Editing a minibinder against a Nannocystis DUF3291 protein

The target is a DUF3291 domain-containing protein from Nannocystis.

Target sequence: MPTRAIFSILSLLVACGSQDSDSTTTNAEEPSVAELAACDEHDLEVIPFMGPAFDDNGALLAPLPVPHIVATTAGWHTPENRDAVVSHNTPPMMDVFTHDGLLGASFAYSEACGSGRTVTLWRDEAARKKFVFGEVHSAAIRNGLKYTSGWETTHWTESTATEPPSWDAVKVRLATVRRE

Starting binder: MKISKKDPYFLALLGSLFSFLIAVILTKKSKEIKDRLVKLIRKLVRHVDKKDSEEIEKEFEEVKNE

This is the structural model for those sequences.
């Protein structure tokens, strides 16, 4: 049995008790996600929501079903890695639109911060999981993650809102994973 | 006649549109071109009909030549 899936799932647990005063650990030289996320994305370019729930002009065809699932990811890269990150992230951007149960997706990019962001809306958790753990998305992680400086992701069940979240609301929600 | 979202033609057209859109965003060229590309992608991902896909491809060729 391959052990790669175990690493992905387990990502876990840093043995907090193992760090000592090693003089020159390389972990001190890499920015944390909190440091990466502090960058002001003043130049954020948005690809607005598109998908089965949206018309040709970006308006909802009908209120979003409740509940629905919202998923969001942010990733950061150095300028040297931009082309590699864009190259590896493009296949899943296209693939998501082939998945049953997708309601819509929006994307954003900041050159100033080297950040890329995704929001996806799903009818249910099973649809989200099929995309996230599908081969296209999994291959993008296997082949492209080494070009990222950091990333964070979350998803939740939206039980009341019938409109997609704003990017500001998504960023606020995503920031909560740093406190966990 | 509807085309499957797994059809090679659909995937090739979607890929070309997204690749060009990404290039427009990274070079910050034109909001008008970005908006037209987004609209074409919206049409393609919501409804896949052979006639609609051919119309989308024709407009994409016009956008590429602008």
């Amino acid at each position: 049995m391959p052990t790669r899936a175990i690493f992905s799932i387990l990502s876990l647990l840093v043995a907090c008790g193992s760090q000592d005063s090693d003089s020159t650990t390389t972990n001190a030289e890499e920015p944390s996600v909190a440091e990466l996320a502090a960058c002001d994305e003043h130049d954020l370019e948005v690809i607005p929501f598109m998908g089965p729930a949206f018309d040709d002009n970006g308006a909802l065809l009908a209120p979003l079903p409740v509940p629905h699932i919202v998923a969001t990811t942010a990733g950061w890269h150095t300028p040297e890695n931009r082309d590699a990150v864009v190259s590896h992230n493009t296949p899943p951007m296209m693939d998501v639109f082939t998945h049953d149960g997708l309601l819509g997706a929006s994307f954003a990019y900041s050159e100033a911060c080297g950040s890329g962001r995704t929001v996806t809306l799903w009818r249910d958790e099973a649809a989200r999981k099929k995309f996230v753990f599908g081969e296209v998305h999994s291959a993008a992680i296997r082949n492209g993650l080494k070009y990222t400086s950091g990333w964070e992701t979350t998803h939740w069940t939206e039980s009341t809102a019938t409109e997609p979240p704003s990017w500001d609301a998504v960023k606020v929600r995503l920031a909560t994973v740093r406190r966990e | 006649m509807k085309i499957s979202k797994k059809d090679p033609y659909f995937l090739a057209l979607l890929g070309s549109l997204f690749s060009f859109l990404i290039a427009v965003i990274l070079t910050k060229k034109s909001k008008e071109i970005k908006d037209r590309l987004v609209k074409l992608i919206r049409k393609l991902v919501r409804h896949v009909d052979k006639k609609d896909s051919e119309e989308i491809e024709k407009e994409f060729e016009e956008v590429k030549n602008e």

All structures and binding effects here are computed predictions, not measurements.

1. Problem: Does putting isoleucine in place of both Lys34 and Val45 in the binder help, hurt or do nothing? Solution: It hurts predicted binding badly. In helix 2, Lys34 forms a salt bridge with the target's Glu45 and a hydrogen bond to its Val46 backbone, and Ile34 replaces neither. Ile45 keeps the target's Phe97 and adds Gly51. The start remains the running best.

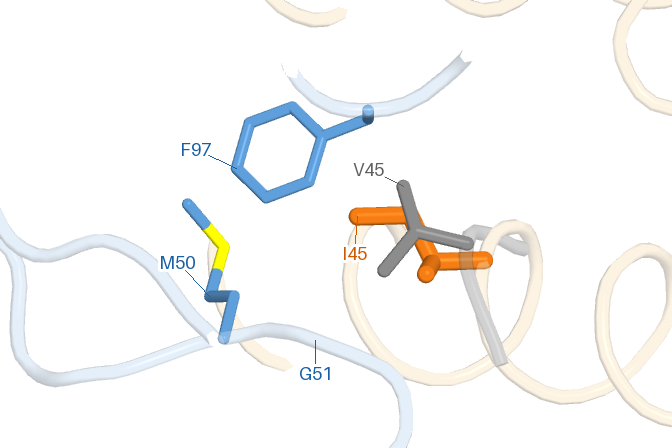
Isoleucine in place of Val45 near the target's Met50, Gly51 and Phe97, with the old side chain gray, the new orange and target residues blue. Dashes in these pictures mark polar contacts in a single prediction; a bond that most other predictions lack is treated as absent in the text.

2. Problem: What's the verdict on serine in place of Leu11, valine in place of Gly15 and tyrosine in place of Val45? Solution: Very unfavorable, with no reliable complex predicted. Leu11 and Gly15, in helix 1, graze the target's Met94, while Val45 rests on its Phe97. The two larger replacements may crowd this patch.

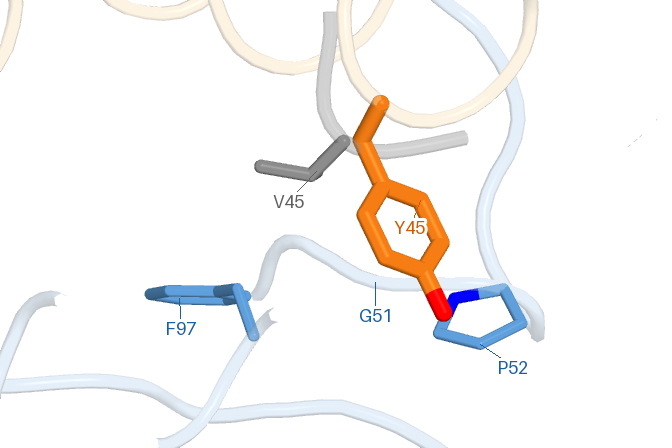
Tyrosine in place of Val45, with the target's Gly51, Pro52 and Phe97.

3. Problem: True or false: lysine in place of both Arg42 and Arg46 strengthens predicted binding? Solution: False; the mutant fares far worse and finds no convincing pose. These helix 2 arginines hydrogen-bond to the target's backbone at Phe49 and Phe54, and Arg46 pairs with its Asp56. Lysine keeps the charge, so arginine's reach and branched hydrogen-bonding head probably matter.

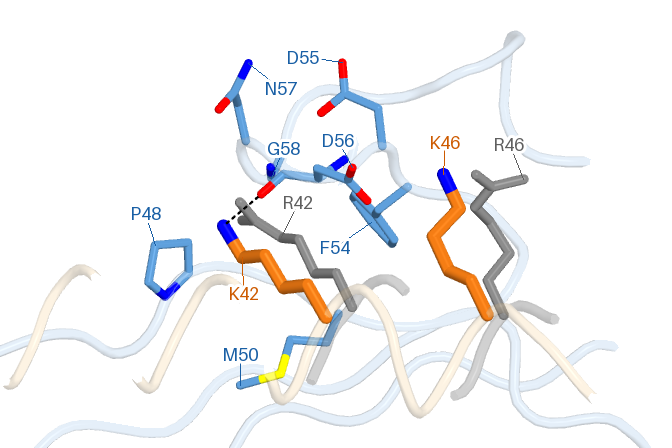
Lysines in place of Arg42 and Arg46, with target residues including Met50, Phe54 and Asp56.

4. Problem: Is a mutant with alanine in place of Ser16, serine in place of Ala23, phenylalanine in place of Lys34 and glutamate in place of Val48 better, worse or tied? Solution: Better, by prediction, and it becomes the running best. Phe34 trades lysine's polar bonds for hydrophobic packing on the target's Ile47, which Ile34 never achieved. The other three positions make no lasting target contact, though they may share the credit.

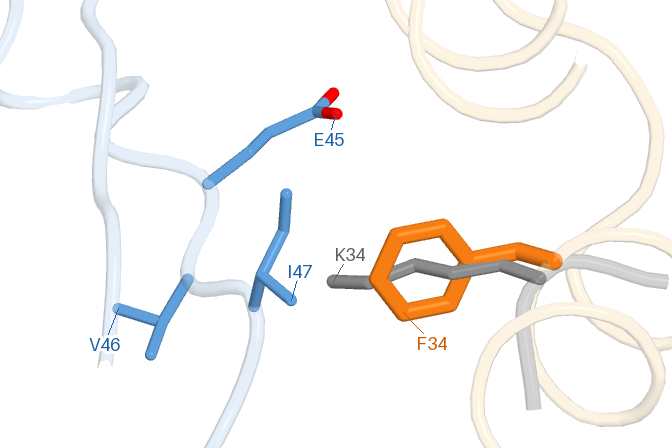
Phenylalanine in place of Lys34, with the target's Glu45, Val46 and Ile47.

5. Problem: How do phenylalanine in place of Leu26 and glutamate in place of Arg42 rate? Solution: They hurt predicted binding. Leu26 touches the target's Arg82, and Phe26 adds His77, Tyr109 and Glu111. However, Glu42 loses arginine's backbone hydrogen bonds and puts a negative charge beside the target's Asp56, a likely source of repulsion.

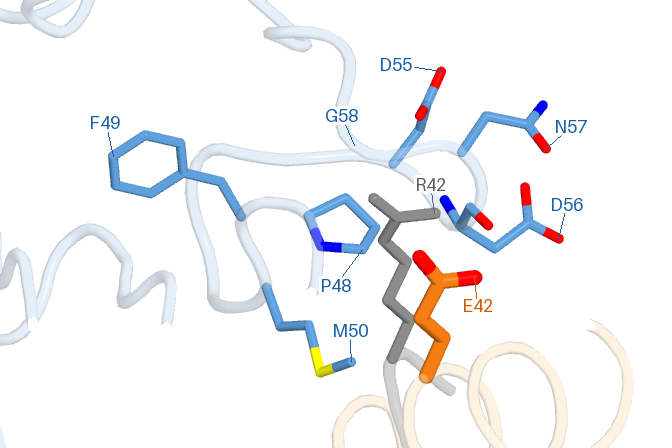
Glutamate in place of Arg42, with target residues including Phe49, Met50 and Asp56.

6. Problem: What's the verdict on histidine in place of Phe18 and valine in place of Ile22? Solution: Unfavorable, with much weaker binding expected. In helix 1, Phe18 lies against the target's Met93, Met94, Phe97 and Phe107. His18 keeps only the methionines and hydrogen-bonds to the target's Tyr109, while Val22 retains its Val86. A polar ring probably suits this oily patch poorly.

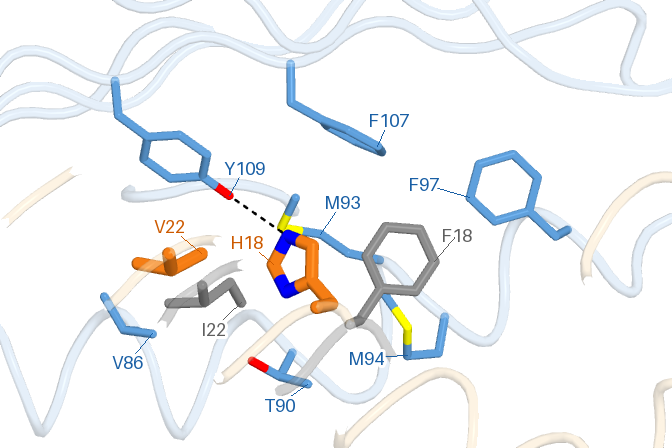
Histidine in place of Phe18 and valine in place of Ile22, with target residues including Val86, Met93, Met94 and Tyr109.

7. Problem: True or false: isoleucine in place of Leu11, glutamine in place of Lys28 and alanine in place of Val38 improve binding? Solution: False; predicted binding falls sharply. Ile11 only brushes the target's Met94, Gln28 loses a loop salt bridge to its Glu111, and Ala38 no longer reaches its Pro48. Any of these losses could contribute.

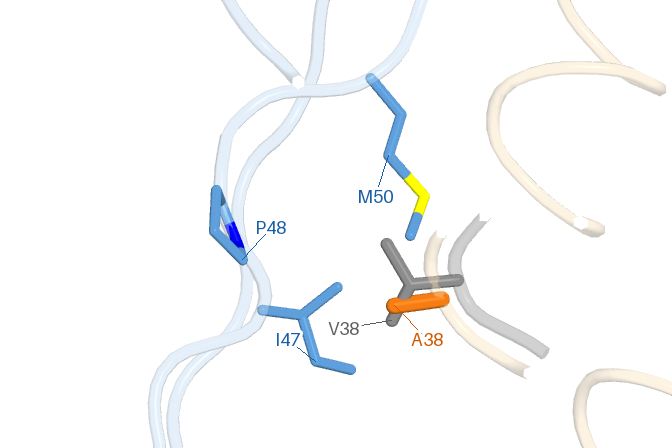
Alanine in place of Val38, with the target's Ile47, Pro48 and Met50.

8. Problem: Better, worse or tie for glutamine in place of Arg42 and valine in place of Lys50? Solution: A predicted tie, so the running best stands. Gln42 exchanges hydrogen bonds to the target's Phe49 and Asn57 backbone for ones to Gly51, Phe54 and Asp55. Loop position 50 stays off the target. Backbone bonding seems more important at position 42 than positive charge.

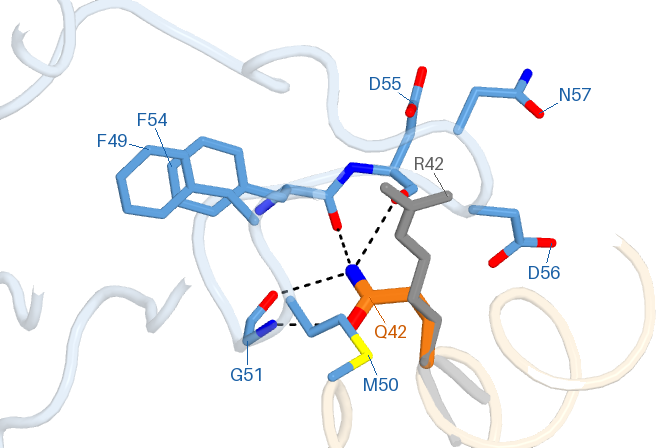
Glutamine in place of Arg42, with target residues including Gly51, Phe54 and Asp55.

9. Problem: Do leucine in place of Gly15, methionine in place of Arg42 and phenylalanine in place of His47 help, hurt or do nothing? Solution: They hurt greatly, leaving no dependable modelled complex. Met42 cannot donate arginine's hydrogen bonds, Leu15 adds bulk near the target's Met94, and Phe47 replaces a loop residue that skims its Asp56.

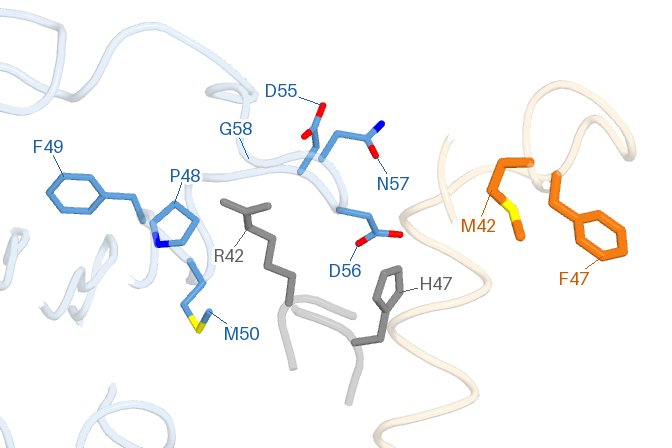
Methionine in place of Arg42 and phenylalanine in place of His47, laid onto the earlier design's pose near the target's Phe49, Met50 and Asp56.

10. Problem: What's the verdict on valine in place of Ile3, leucine in place of Phe18 and isoleucine in place of Lys64? Solution: No real predicted change, and the edits are not kept. Leu18 holds the target's Met93 and Met94 but releases Phe97 and Phe107, so an aromatic ring appears dispensable. Positions 3 and 64 have no stable target contact.

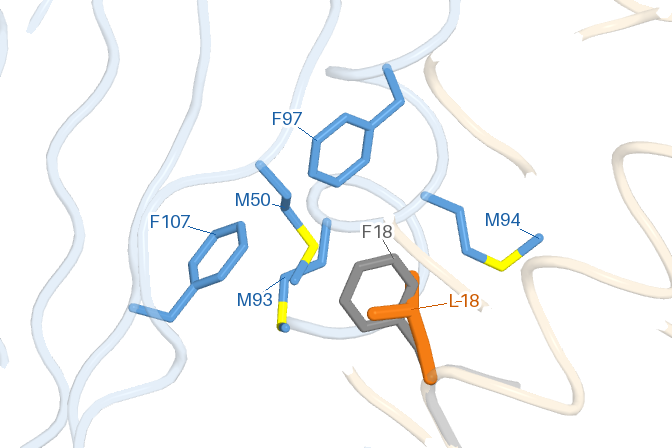
Leucine in place of Phe18, with target residues including Met93, Met94, Phe97 and Phe107.

11. Problem: True or false: tyrosine in place of both Met1 and Phe34, with arginine in place of Lys43, strengthens binding? Solution: False; predicted binding weakens. Tyr34 hydrogen-bonds to the target's Val46 backbone but gives up packing on Ile47, perhaps a poor trade. Arg43 keeps the target's Asp56 and Tyr1 stays clear, while the binder's Lys28 loses its salt bridge.

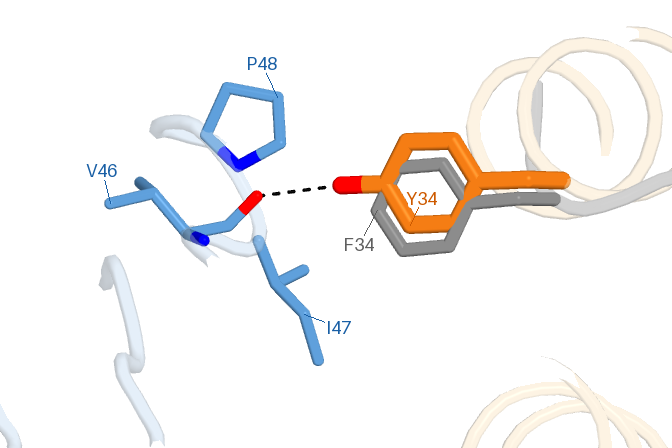
Tyrosine in place of Phe34, with the target's Val46, Ile47 and Pro48.

12. Problem: Better, worse or tie for phenylalanine in place of Ile22, aspartate in place of Val38 and leucine in place of both Arg42 and Arg46? Solution: Far worse, with no trustworthy pose predicted. The leucines cannot reproduce the arginines' polar bonds. Asp38 puts charge where valine met the target's Pro48, and Phe22 adds bulk by its Val86.

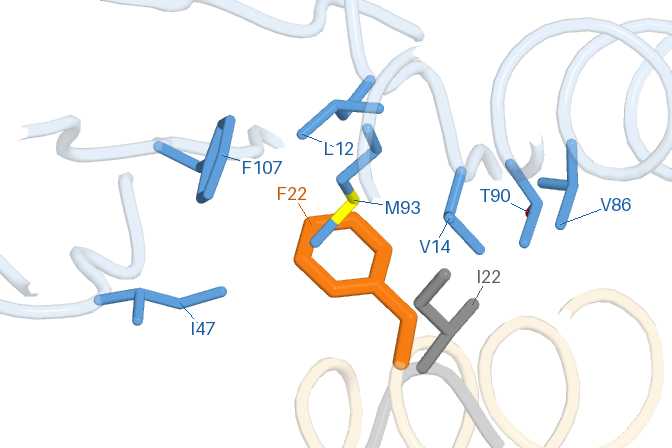
Phenylalanine in place of Ile22, with target residues including Val86, Thr90, Met93 and Phe107.

13. Problem: How do leucine in place of Phe18 and isoleucine in place of Ser53 rate? Solution: They help predicted binding, giving a new running best. Leu18 again settles on the target's Met93 and Met94, while Ile53, in helix 3, makes no persistent target contact. Leu18 only tied with different companions, so the contacts don't explain this gain.

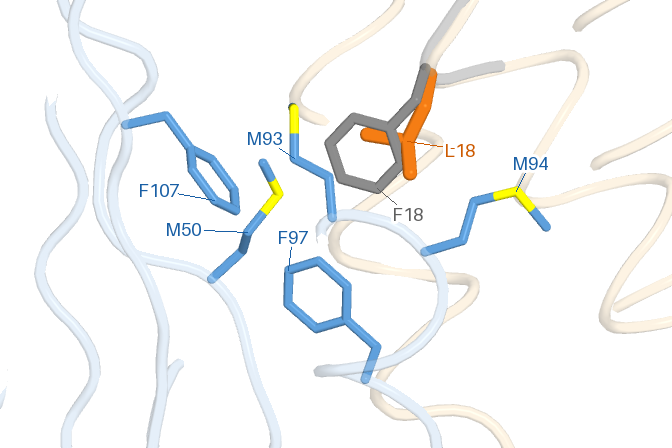
Leucine in place of Phe18, alongside target residues including Met93, Met94 and Phe97.

14. Problem: What's the verdict on asparagine in place of Phe10 and isoleucine in place of Gly15? Solution: Unfavorable, with weaker binding expected. Asn10 loses a faint touch on the target's Thr98, while Ile15 presses against its Met94. Every mutant that enlarges Gly15 has lost ground, suggesting limited room, though each carries other edits.

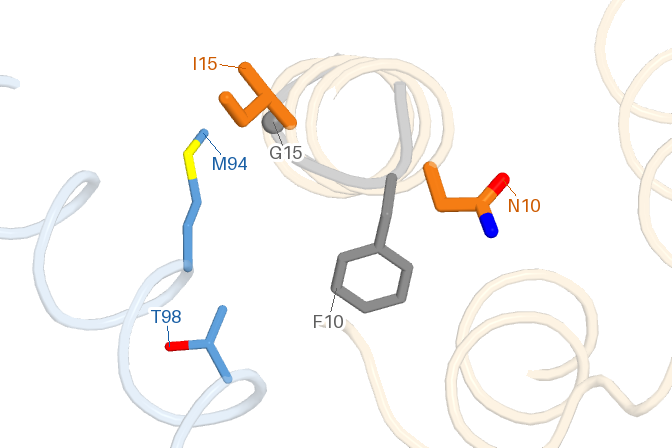
Isoleucine in place of Gly15 and asparagine in place of Phe10, with the target's Met94 and Thr98.

15. Problem: True or false: arginine in place of Tyr9, valine in place of Lys50 and glutamate in place of Lys51 strengthen binding? Solution: True, by prediction, and all three join the running best. None steadily touches the target. The binder's Lys5 gains a hydrogen bond to the target's Phe97 backbone, while Arg46 loses its bond to the target's Phe54. The cause remains unclear.

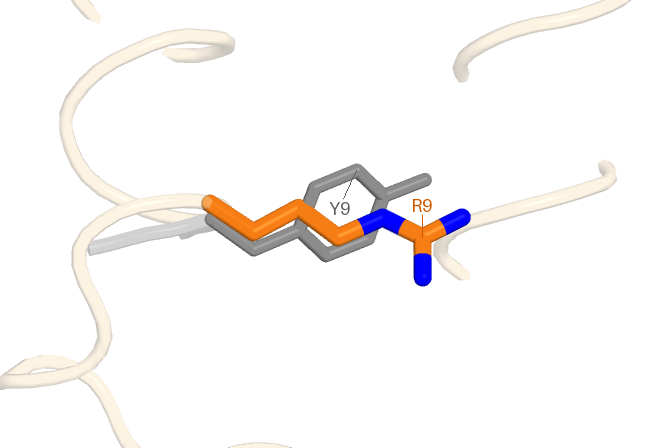
Arginine in place of Tyr9, with no target residue close enough to draw.

16. Problem: Better, worse or tie for phenylalanine in place of Leu14, tryptophan in place of Leu21 and leucine in place of Ile25? Solution: Far worse in the prediction. Phe14 keeps the target's Met94 and Phe97, and Trp21 keeps its Ile47, but Leu25 shifts from Ile47 to Tyr109. The binder's Leu18, Ile22 and Phe34 each lose packing, suggesting that the larger rings disturb the fit.

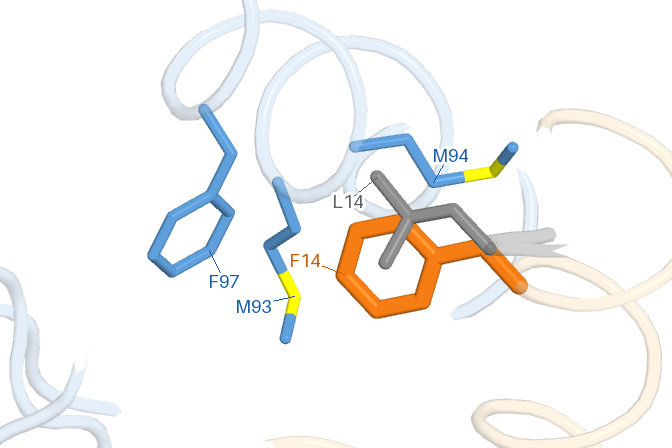
Phenylalanine in place of Leu14, with the target's Met93, Met94 and Phe97.

Mutant 15 is the overall best, with a confidently modelled interface and far better predicted binding than the start. It carries the edits from mutants 4, 13 and 15.

Final binder: MKISKKDPRFLALLGALLSFLISVILTKKSKEIFDRLVKLIRKLVRHEDVEDIEEIEKEFEEVKNE

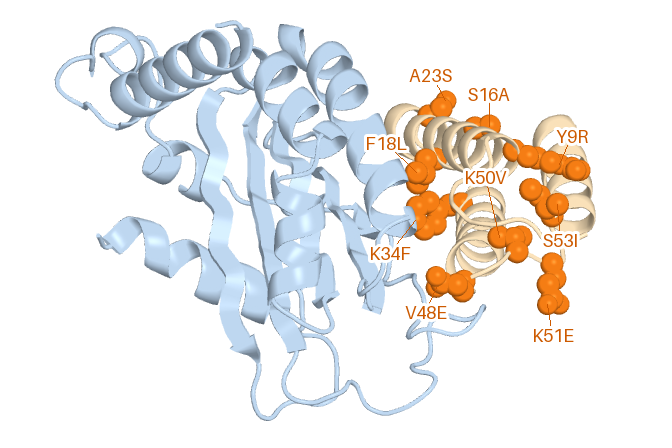
The final complex, with the target pale blue, the binder pale orange and side chains that differ from the start as orange spheres.

What does this target want? In helix 1, the predictions favor aliphatic side chains: Leu14, Leu18 and Ile22 against the target's Val86, Met93, Met94 and Phe97, and Leu21 and Ile25 against its Ile47. Position 18 also accepts phenylalanine, and position 15 seems best left as glycine.

In helix 2, they favor Phe34 and Val38 over the target's Ile47 and Pro48, and Val45 against its Met50 and Phe97. Position 42 appears to need arginine or glutamine to bond with the target's loop backbone. Arg46 and Lys28 supply salt bridges to the target's Asp56 and Glu111.

The predictions argue against extra bulk at binder positions 14, 15, 21 and 45, histidine at 18, alanine or aspartate at 38, and acidic or hydrophobic residues at 42. Even swapping both helix 2 arginines for lysine fares badly. Since every mutant combines edits, these preferences for individual positions remain inferences.